# Designing a minibinder against a resolvase-type recombinase

The target is a resolvase/invertase-type recombinase catalytic domain-containing protein from Pseudomonadota.

Target sequence: MARIGYARVSTCEQTLDLQTDALKAANCDRIFTDKGISAIAKSRPGFKKALSSLRHGDSLVLWKMDRAFRSLRHALDILDHFERDGIDFMVLTEGIDTTTPMGRCFFQIRNAFGELERNLISERTVAGLAAARKRGVKLGRPCALTPKQILDARRRKSAGEDMSVIAEHHRVNVRTLYRAVNGC

Starting binder: ELSPAEFKRKTLKQEKIMKKYLIDSVDSVESGGEESEKKLKKFEKKFFRSFPDAGKEQRAMLEIFWAMFERIRRRFRRRLRRHLRRLRRRQ

In silico complex, binder last:
Amino acid sequence: MARIGYARVSTCEQTLDLQTDALKAANCDRIFTDKGISAIAKSRPGFKKALSSLRHGDSLVLWKMDRAFRSLRHALDILDHFERDGIDFMVLTEGIDTTTPMGRCFFQIRNAFGELERNLISERTVAGLAAARKRGVKLGRPCALTPKQILDARRRKSAGEDMSVIAEHHRVNVRTLYRAVNGC
Amino acid sequence: ELSPAEFKRKTLKQEKIMKKYLIDSVDSVESGGEESEKKLKKFEKKFFRSFPDAGKEQRAMLEIFWAMFERIRRRFRRRLRRHLRRLRRRQ
Repeated sequence: MARIGYARVSTCEQTLDLQTDALKAANCDRIFTDKGISAIAKSRPGFKKALSSLRHGDSLVLWKMDRAFRSLRHALDILDHFERDGIDFMVLTEGIDTTTPMGRCFFQIRNAFGELERNLISERTVAGLAAARKRGVKLGRPCALTPKQILDARRRKSAGEDMSVIAEHHRVNVRTLYRAVNGC
Repeated sequence: ELSPAEFKRKTLKQEKIMKKYLIDSVDSVESGGEESEKKLKKFEKKFFRSFPDAGKEQRAMLEIFWAMFERIRRRFRRRLRRHLRRLRRRQ
């Protein structure tokens, strides 16, 4: 298991020694650098070498997130890749370390977000939500009442009819009726 | 700073709230660009305010989770709009 460090400065920055000293203190086995190169540059040979050196169980170590990534959005694709390949991640100034108990929670939570993404953006799910919207059905928890039943229940409530009587008419419990009338 | 268990529990609760937020947004996906972004900013503030005791590492992690949510929202809304457009063409 190796710790692969990466450091980057633009042409105007003089922090490279600070970064490499911190990466050495974090016991990086190898340190790759890009000098005079911005985070958004198309060609970052040091970063490319650092990524290609990572194997399962290795860690990428950064001094700060903005040394490797322009933004967290930019980082997401790489972090998705690290999760699949069993690569850990450390950011010294932010204190992120995916090898710790807190870091393992990070991956567990990221997995939940990944599952959310896959489930919501699937063609079947999107088609179902679009079709339900066209029918005028409230999305999320299925409504126990149809739109016609909800309209009837609202009319009866407005006319002063007791909620328990309305619920009995539609063969739902009072709590279900209350949620449907107020939420749908 | 929250324990790992407490941080996980609270963050997974927020993930469920985020799912509901996205599903509830289906009714307005075609209509409210400026209003939709204003609502998103309010939700962002509420998300981060849910973790007043978060330490430095935990806050950095929350930033990443918010970025994931924004990616999910963009992809979800794009695909939903495309599908709704297809349904209109067949009418």

Every structure and binding outcome here is a computed prediction, with no laboratory measurement of affinity behind it.

## 1. What does M68Q do?

Met68, in the binder's third helix, rests against target residues Leu76, Arg110 and Phe113. Replacing it with glutamine is predicted to be helpful. Gln68 keeps those neighbours and adds a hydrogen bond to Arg110, so an amide of similar length probably suits this partly polar patch. This variant becomes the parent sequence, the best design so far and the basis for further replacements.

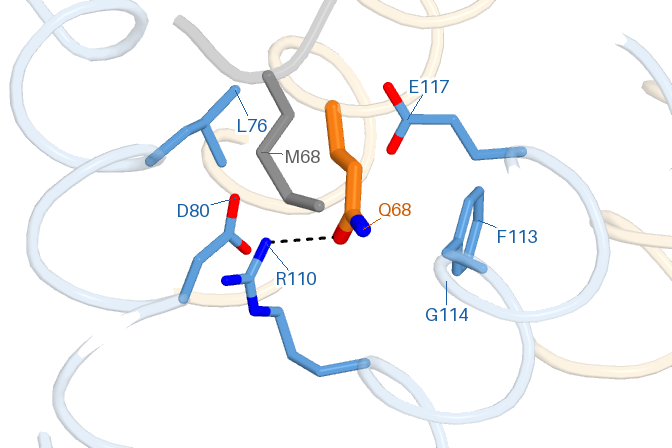
M68Q, with the old side chain in gray, the new one in orange and target residues, including Leu76, Arg110 and Phe113, in blue. Throughout, dashed lines are the polar contacts of just the one model drawn; the text follows the consensus of the predictions, so the two can differ.

## 2. How does E15D fare?

Glu15, in the binder's first helix, lies against the target's Phe113 and Leu116. With aspartate, predicted affinity is much lower. Asp15 keeps the charge and the same partners, but the binder's Lys56 and Glu57 lose contacts with target Thr93, Gly95 and Ile96. The shorter side chain may alter how the binder sits, though its own contacts do not explain the drop.

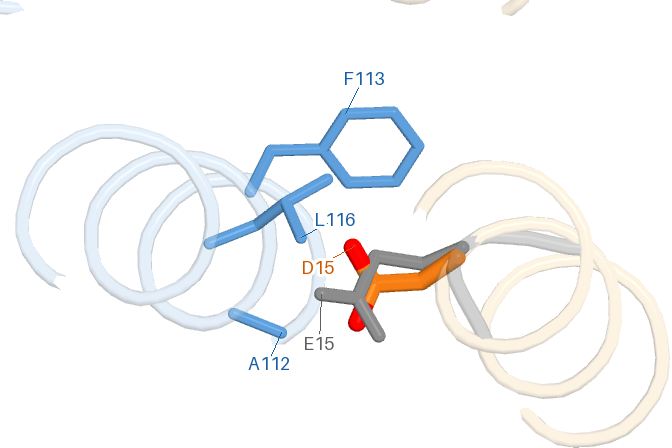
E15D near target Ala112, Phe113 and Leu116, with the old binder laid onto the new pose.

## 3. What follows from L22K?

The binder's Leu22 makes a hydrophobic contact from the first helix to target Leu120. Lysine here is predicted to be very harmful. It finds no stable partner, and binder Val26 loses its backbone hydrogen bond to target Arg133, although binder Asp27 gains a salt bridge to that arginine. A charged side chain is probably a poor match for the nonpolar Leu120.

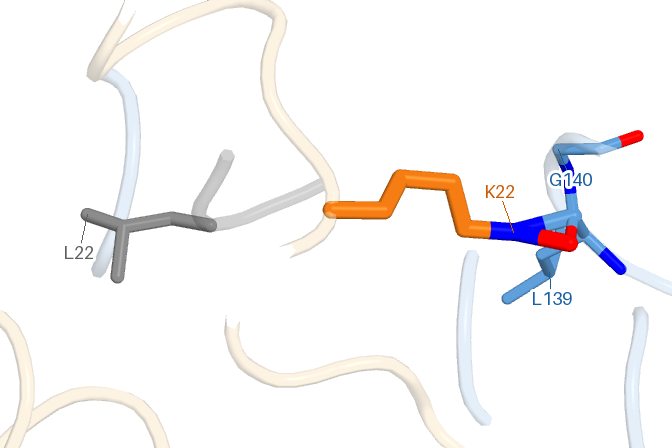
L22K with target Leu139 and Gly140, the old binder superimposed on the new pose.

## 4. What happens with D27Q?

Asp27 sits in a binder loop and has a backbone hydrogen bond with target Arg133. The glutamine variant has lower predicted affinity. That bond survives, but the pose shifts and contacts with target Thr93, Gly95 and Met102 are lost elsewhere. Removing a negative charge near the arginine may contribute.

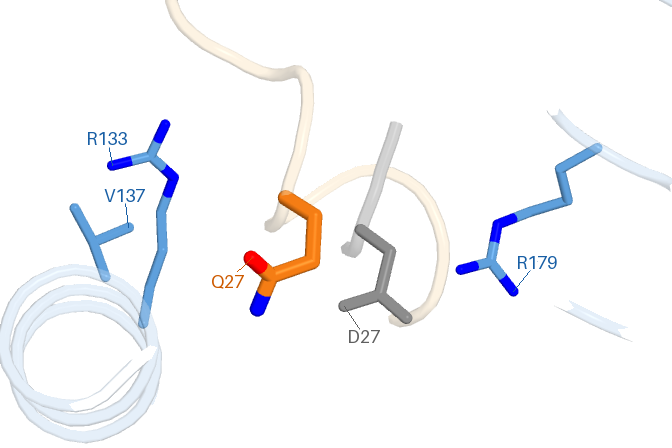
D27Q beside target Arg133, Val137 and Arg179.

## 5. How do F65I and Q68I fare together?

In the binder's third helix, Phe65 touches target Phe106, Ile109, Arg110 and Phe113, while Gln68 meets Leu76 and Phe113 and hydrogen-bonds to Arg110. The pair of replacements is predicted to be harmful, so the parent sequence still carries only M68Q.

Both isoleucines keep their hydrophobic neighbours, but neither reaches Arg110. The lost hydrogen bond is a plausible cause, although this variant cannot separate the two replacements.

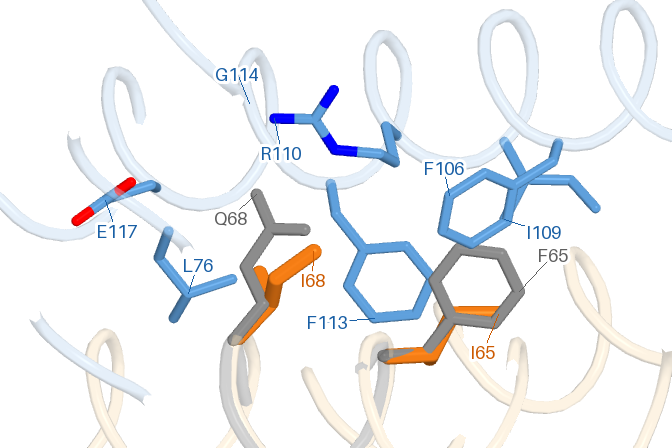
F65I and Q68I among target residues including Leu76, Phe106, Arg110 and Phe113.

## 6. What does F65L do?

The binder's Phe65 lies among target Phe106, Ile109, Arg110 and Phe113, and this time it changes alone. Predicted affinity is higher with leucine, and F65L joins M68Q in the parent sequence.

Leu65 reaches all the same residues, so the aromatic ring appears dispensable. A smaller, flexible hydrophobic side chain may settle more easily between the target's rings, though it gains no contact that would confirm this.

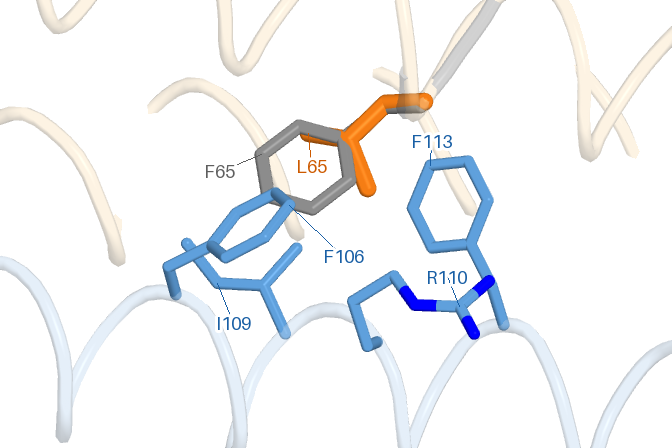
F65L with target Phe106, Ile109, Arg110 and Phe113.

## 7. What comes of pairing L65Y with R74D?

Binder Leu65 occupies the patch around target Phe106, while Arg74, further along the third helix, sits against the similarly charged target Arg73. Together the replacements lower predicted affinity.

Tyr65 keeps leucine's neighbours and hydrogen-bonds to the backbone of Phe106, and Asp74 forms a salt bridge with Arg73. However, binder Gln68 no longer nestles against target Arg110, and binder Ile64 leaves target Leu79. Crowding by tyrosine may outweigh the new bonds, but neither replacement is tested alone.

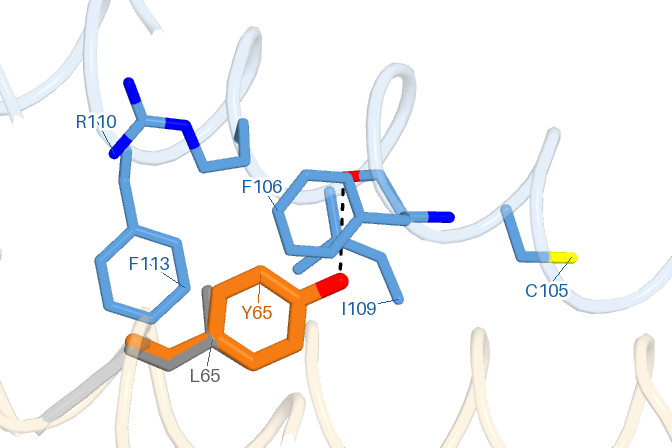
L65Y among target residues including Phe106, Ile109, Arg110 and Phe113.

## 8. What is the effect of T11S?

Thr11, in the binder's first helix, touches target Ile109. Serine, which lacks threonine's methyl group, is predicted to be harmful. Ser11 still meets Ile109, but the binder's Ala67 and Gln68 lose close packing with target Leu72, Leu76 and Arg110. The methyl may help seat the binder, although the link to these distant changes is unclear.

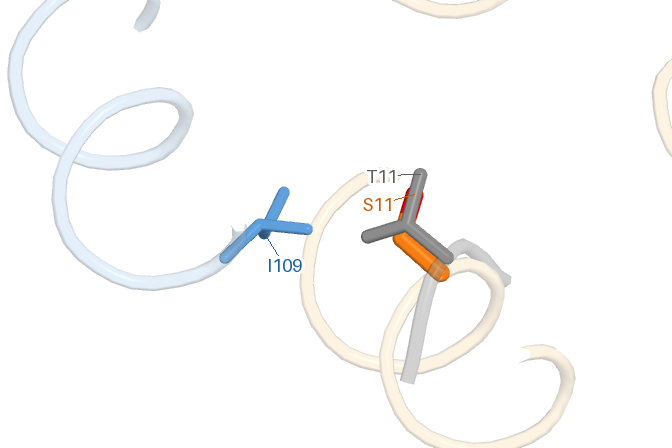
T11S next to target Ile109.

## 9. How does the binder respond to Q58M and A67W?

Both positions lie in the binder's third helix, Gln58 against target Met102 and Ala67 against target Leu72. Predicted affinity is far lower for this variant. The complex cannot be modelled reliably, so there are no new contacts to interpret. Tryptophan may be too large for a space that holds alanine, but Q58M could also be responsible.

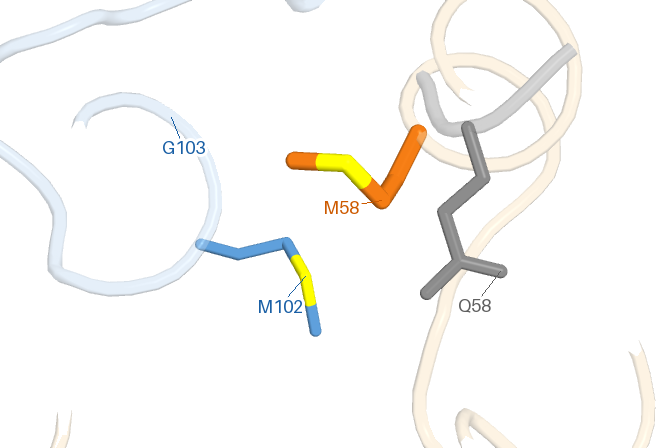
Q58M with target Met102 and Gly103.

## 10. What do F76I and R86F do together?

In the binder's third helix, Phe76 spans target Leu120 and Leu129, while Arg86 only grazes target Glu123. This combination is predicted to be harmful. Ile76 keeps Leu120 but trades Leu129 for Ile121, and Phe86 has no lasting partner. Either the shorter reach at position 76 or an exposed hydrophobic ring at position 86 could explain the result.

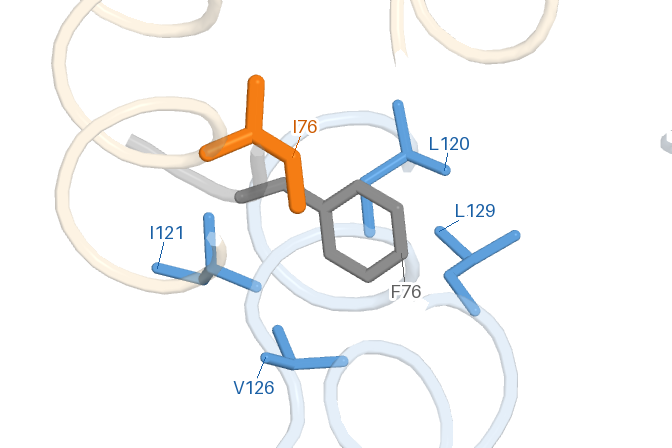
F76I near target Leu120, Ile121, Val126 and Leu129.

## 11. How does M18L fare?

Met18 extends from the binder's first helix to target Phe113. With leucine in its place, predicted affinity is lower. Leu18 touches the same ring, and the contacts offer no clear explanation. Methionine's flexible, unbranched chain and its sulfur may suit an aromatic surface better.

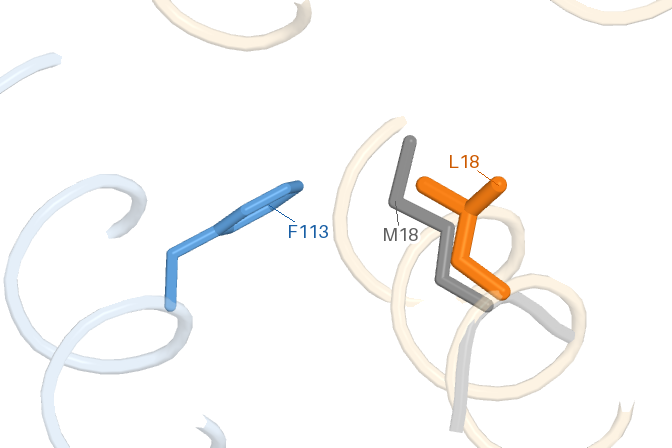
M18L beside target Phe113.

## 12. What happens with Q68W and Q91R?

Binder Gln68 hydrogen-bonds to target Arg110, and Gln91, at the binder's tail, just brushes target Lys134. Replacing both is predicted to be strongly harmful.

Trp68 reaches target Gly114 and hydrogen-bonds to Glu117 instead of Arg110, while the binder's Ile64, Leu65 and Arg71 lose contacts nearby. Arg91 brings a positive charge up against Lys134. Crowding, the lost bond and charge repulsion could all contribute.

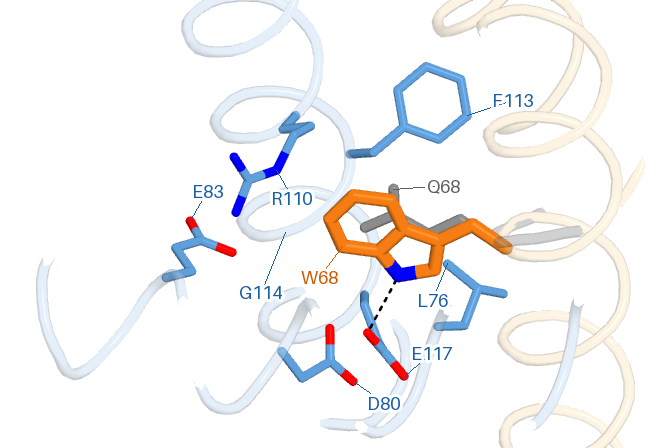
Q68W among target residues including Leu76, Arg110, Phe113, Gly114 and Glu117.

## 13. What comes of combining L22F and E57Q?

Binder Leu22 touches target Leu120. Glu57, in the binder's third helix, lies along the target's strand at Gly95 and Ile96 and hydrogen-bonds to the backbone of Asp97. The variant has higher predicted affinity, and both replacements enter the parent sequence.

Phe22 still meets Leu120, and Gln57 stays on the strand without the hydrogen bond. The larger ring may cover Leu120 better, or a neutral amide may sit more comfortably near the target's acidic Glu94 and Asp97. Neither replacement can be credited alone.

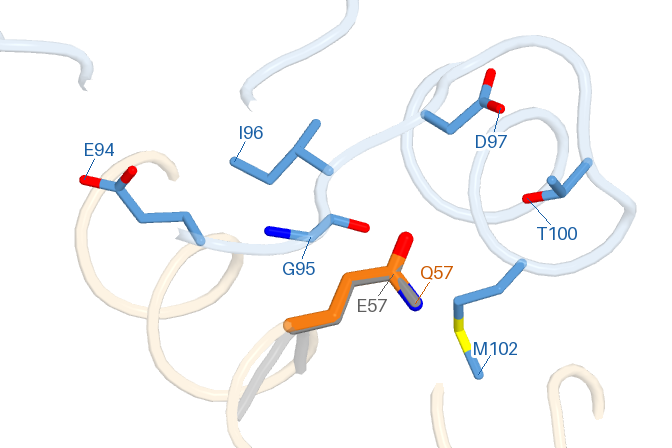
E57Q near target residues including Glu94, Gly95, Ile96 and Asp97.

## 14. What does Q68I do by itself?

In the updated parent sequence, Gln68 still touches target Leu76, Arg110 and Phe113 and keeps its hydrogen bond. Predicted affinity is much lower with isoleucine. Ile68 retains Leu76 and Phe113 but loses Arg110 entirely, as does binder Leu65. With no second replacement involved, this suggests that engaging Arg110 matters.

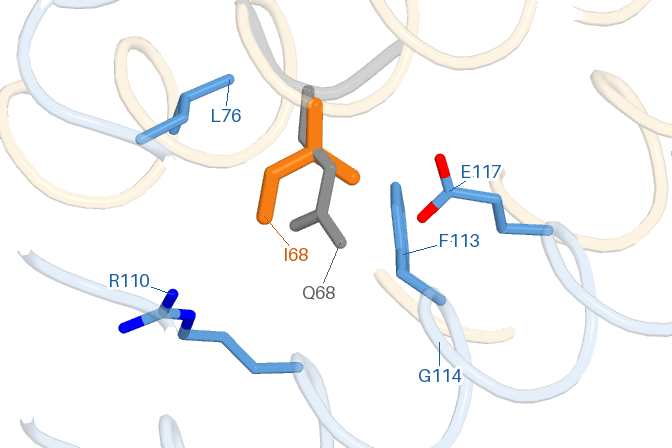
Q68I with target residues including Leu76, Arg110 and Phe113.

## 15. What is the effect of Q68M?

This replacement restores the binder's original methionine where Gln68 bonds to target Arg110. It is predicted to be very harmful. Met68 touches target Leu76, Arg110 and Phe113 just as glutamine does, but makes no hydrogen bond. Filling the space is apparently not enough, and the bond to Arg110 best explains glutamine's advantage.

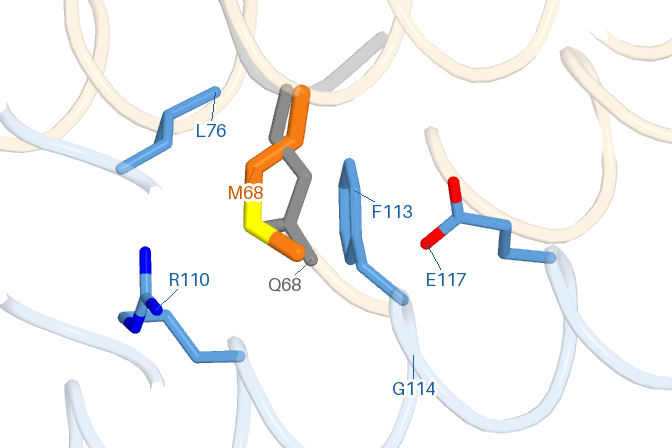
Q68M beside target residues including Leu76, Arg110 and Phe113.

## 16. How does R74E fare?

Binder Arg74 lies against target Arg73, putting like charges close together. Glutamate is predicted to be harmless, with about the same computed affinity, and the parent sequence stays as it is.

Glu74 forms a salt bridge with Arg73, but the binder's Arg71 and Arg75 now sit close to that target arginine too. The new repulsion may offset the new attraction.

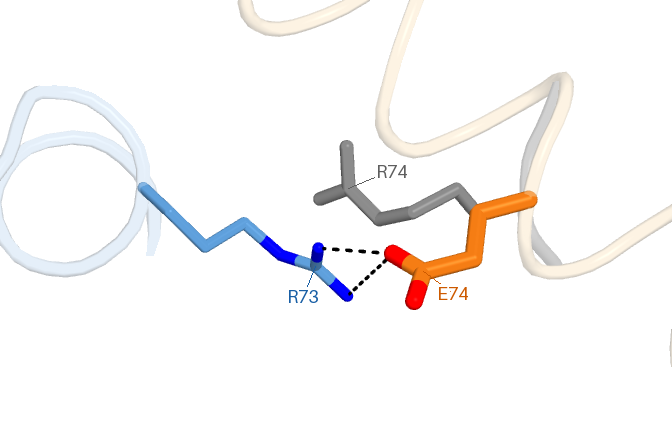
R74E next to target Arg73.

## The resulting design

The best design overall is variant 13, which carries L22F, E57Q, F65L and M68Q. Its predicted affinity is much higher than that of the starting binder, and its interface is modelled with confidence.

Final binder: ELSPAEFKRKTLKQEKIMKKYFIDSVDSVESGGEESEKKLKKFEKKFFRSFPDAGKQQRAMLEILWAQFERIRRRFRRRLRRHLRRLRRRQ

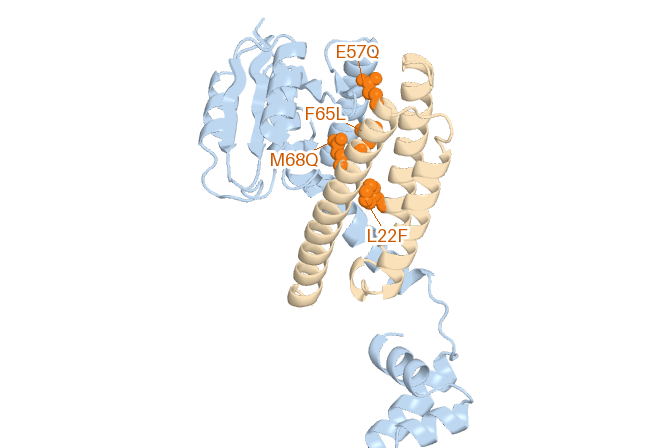
The whole final complex, with the target in pale blue, the binder in pale orange and side chains that differ from the start as orange spheres.

## What this target wants from a binder

The predictions favor hydrophobic coverage of the target helix running through Phe106, Ile109, Phe113 and Leu120, together with a polar partner for its Arg110. The clearest preference is glutamine at binder position 68, which supplies that partner. Elsewhere on the binder, they favor leucine over phenylalanine at 65, along with keeping Thr11, Glu15, Met18 and Asp27. Position 22 appears to need a hydrophobic side chain, with Phe22 and the neutral Gln57 supported only as a pair.

In the modelled complex, binder Arg71 and Arg75 also pair with the acidic patch of target Asp77, Asp80 and Glu117, while binder Phe76, Leu80, Leu84 and Leu87 extend the nonpolar contact toward target Ala130. None of these is tested alone.

The predictions argue against lysine at binder position 22, nonpolar residues at 68, and shortening the side chains at 11 or 15. Variants with bulky aromatic replacements at 65, 67 or 68 also fare poorly, though each carries a second change. Adding a salt bridge to target Arg73 brings no predicted gain, so a new bond is best judged together with what changes around it.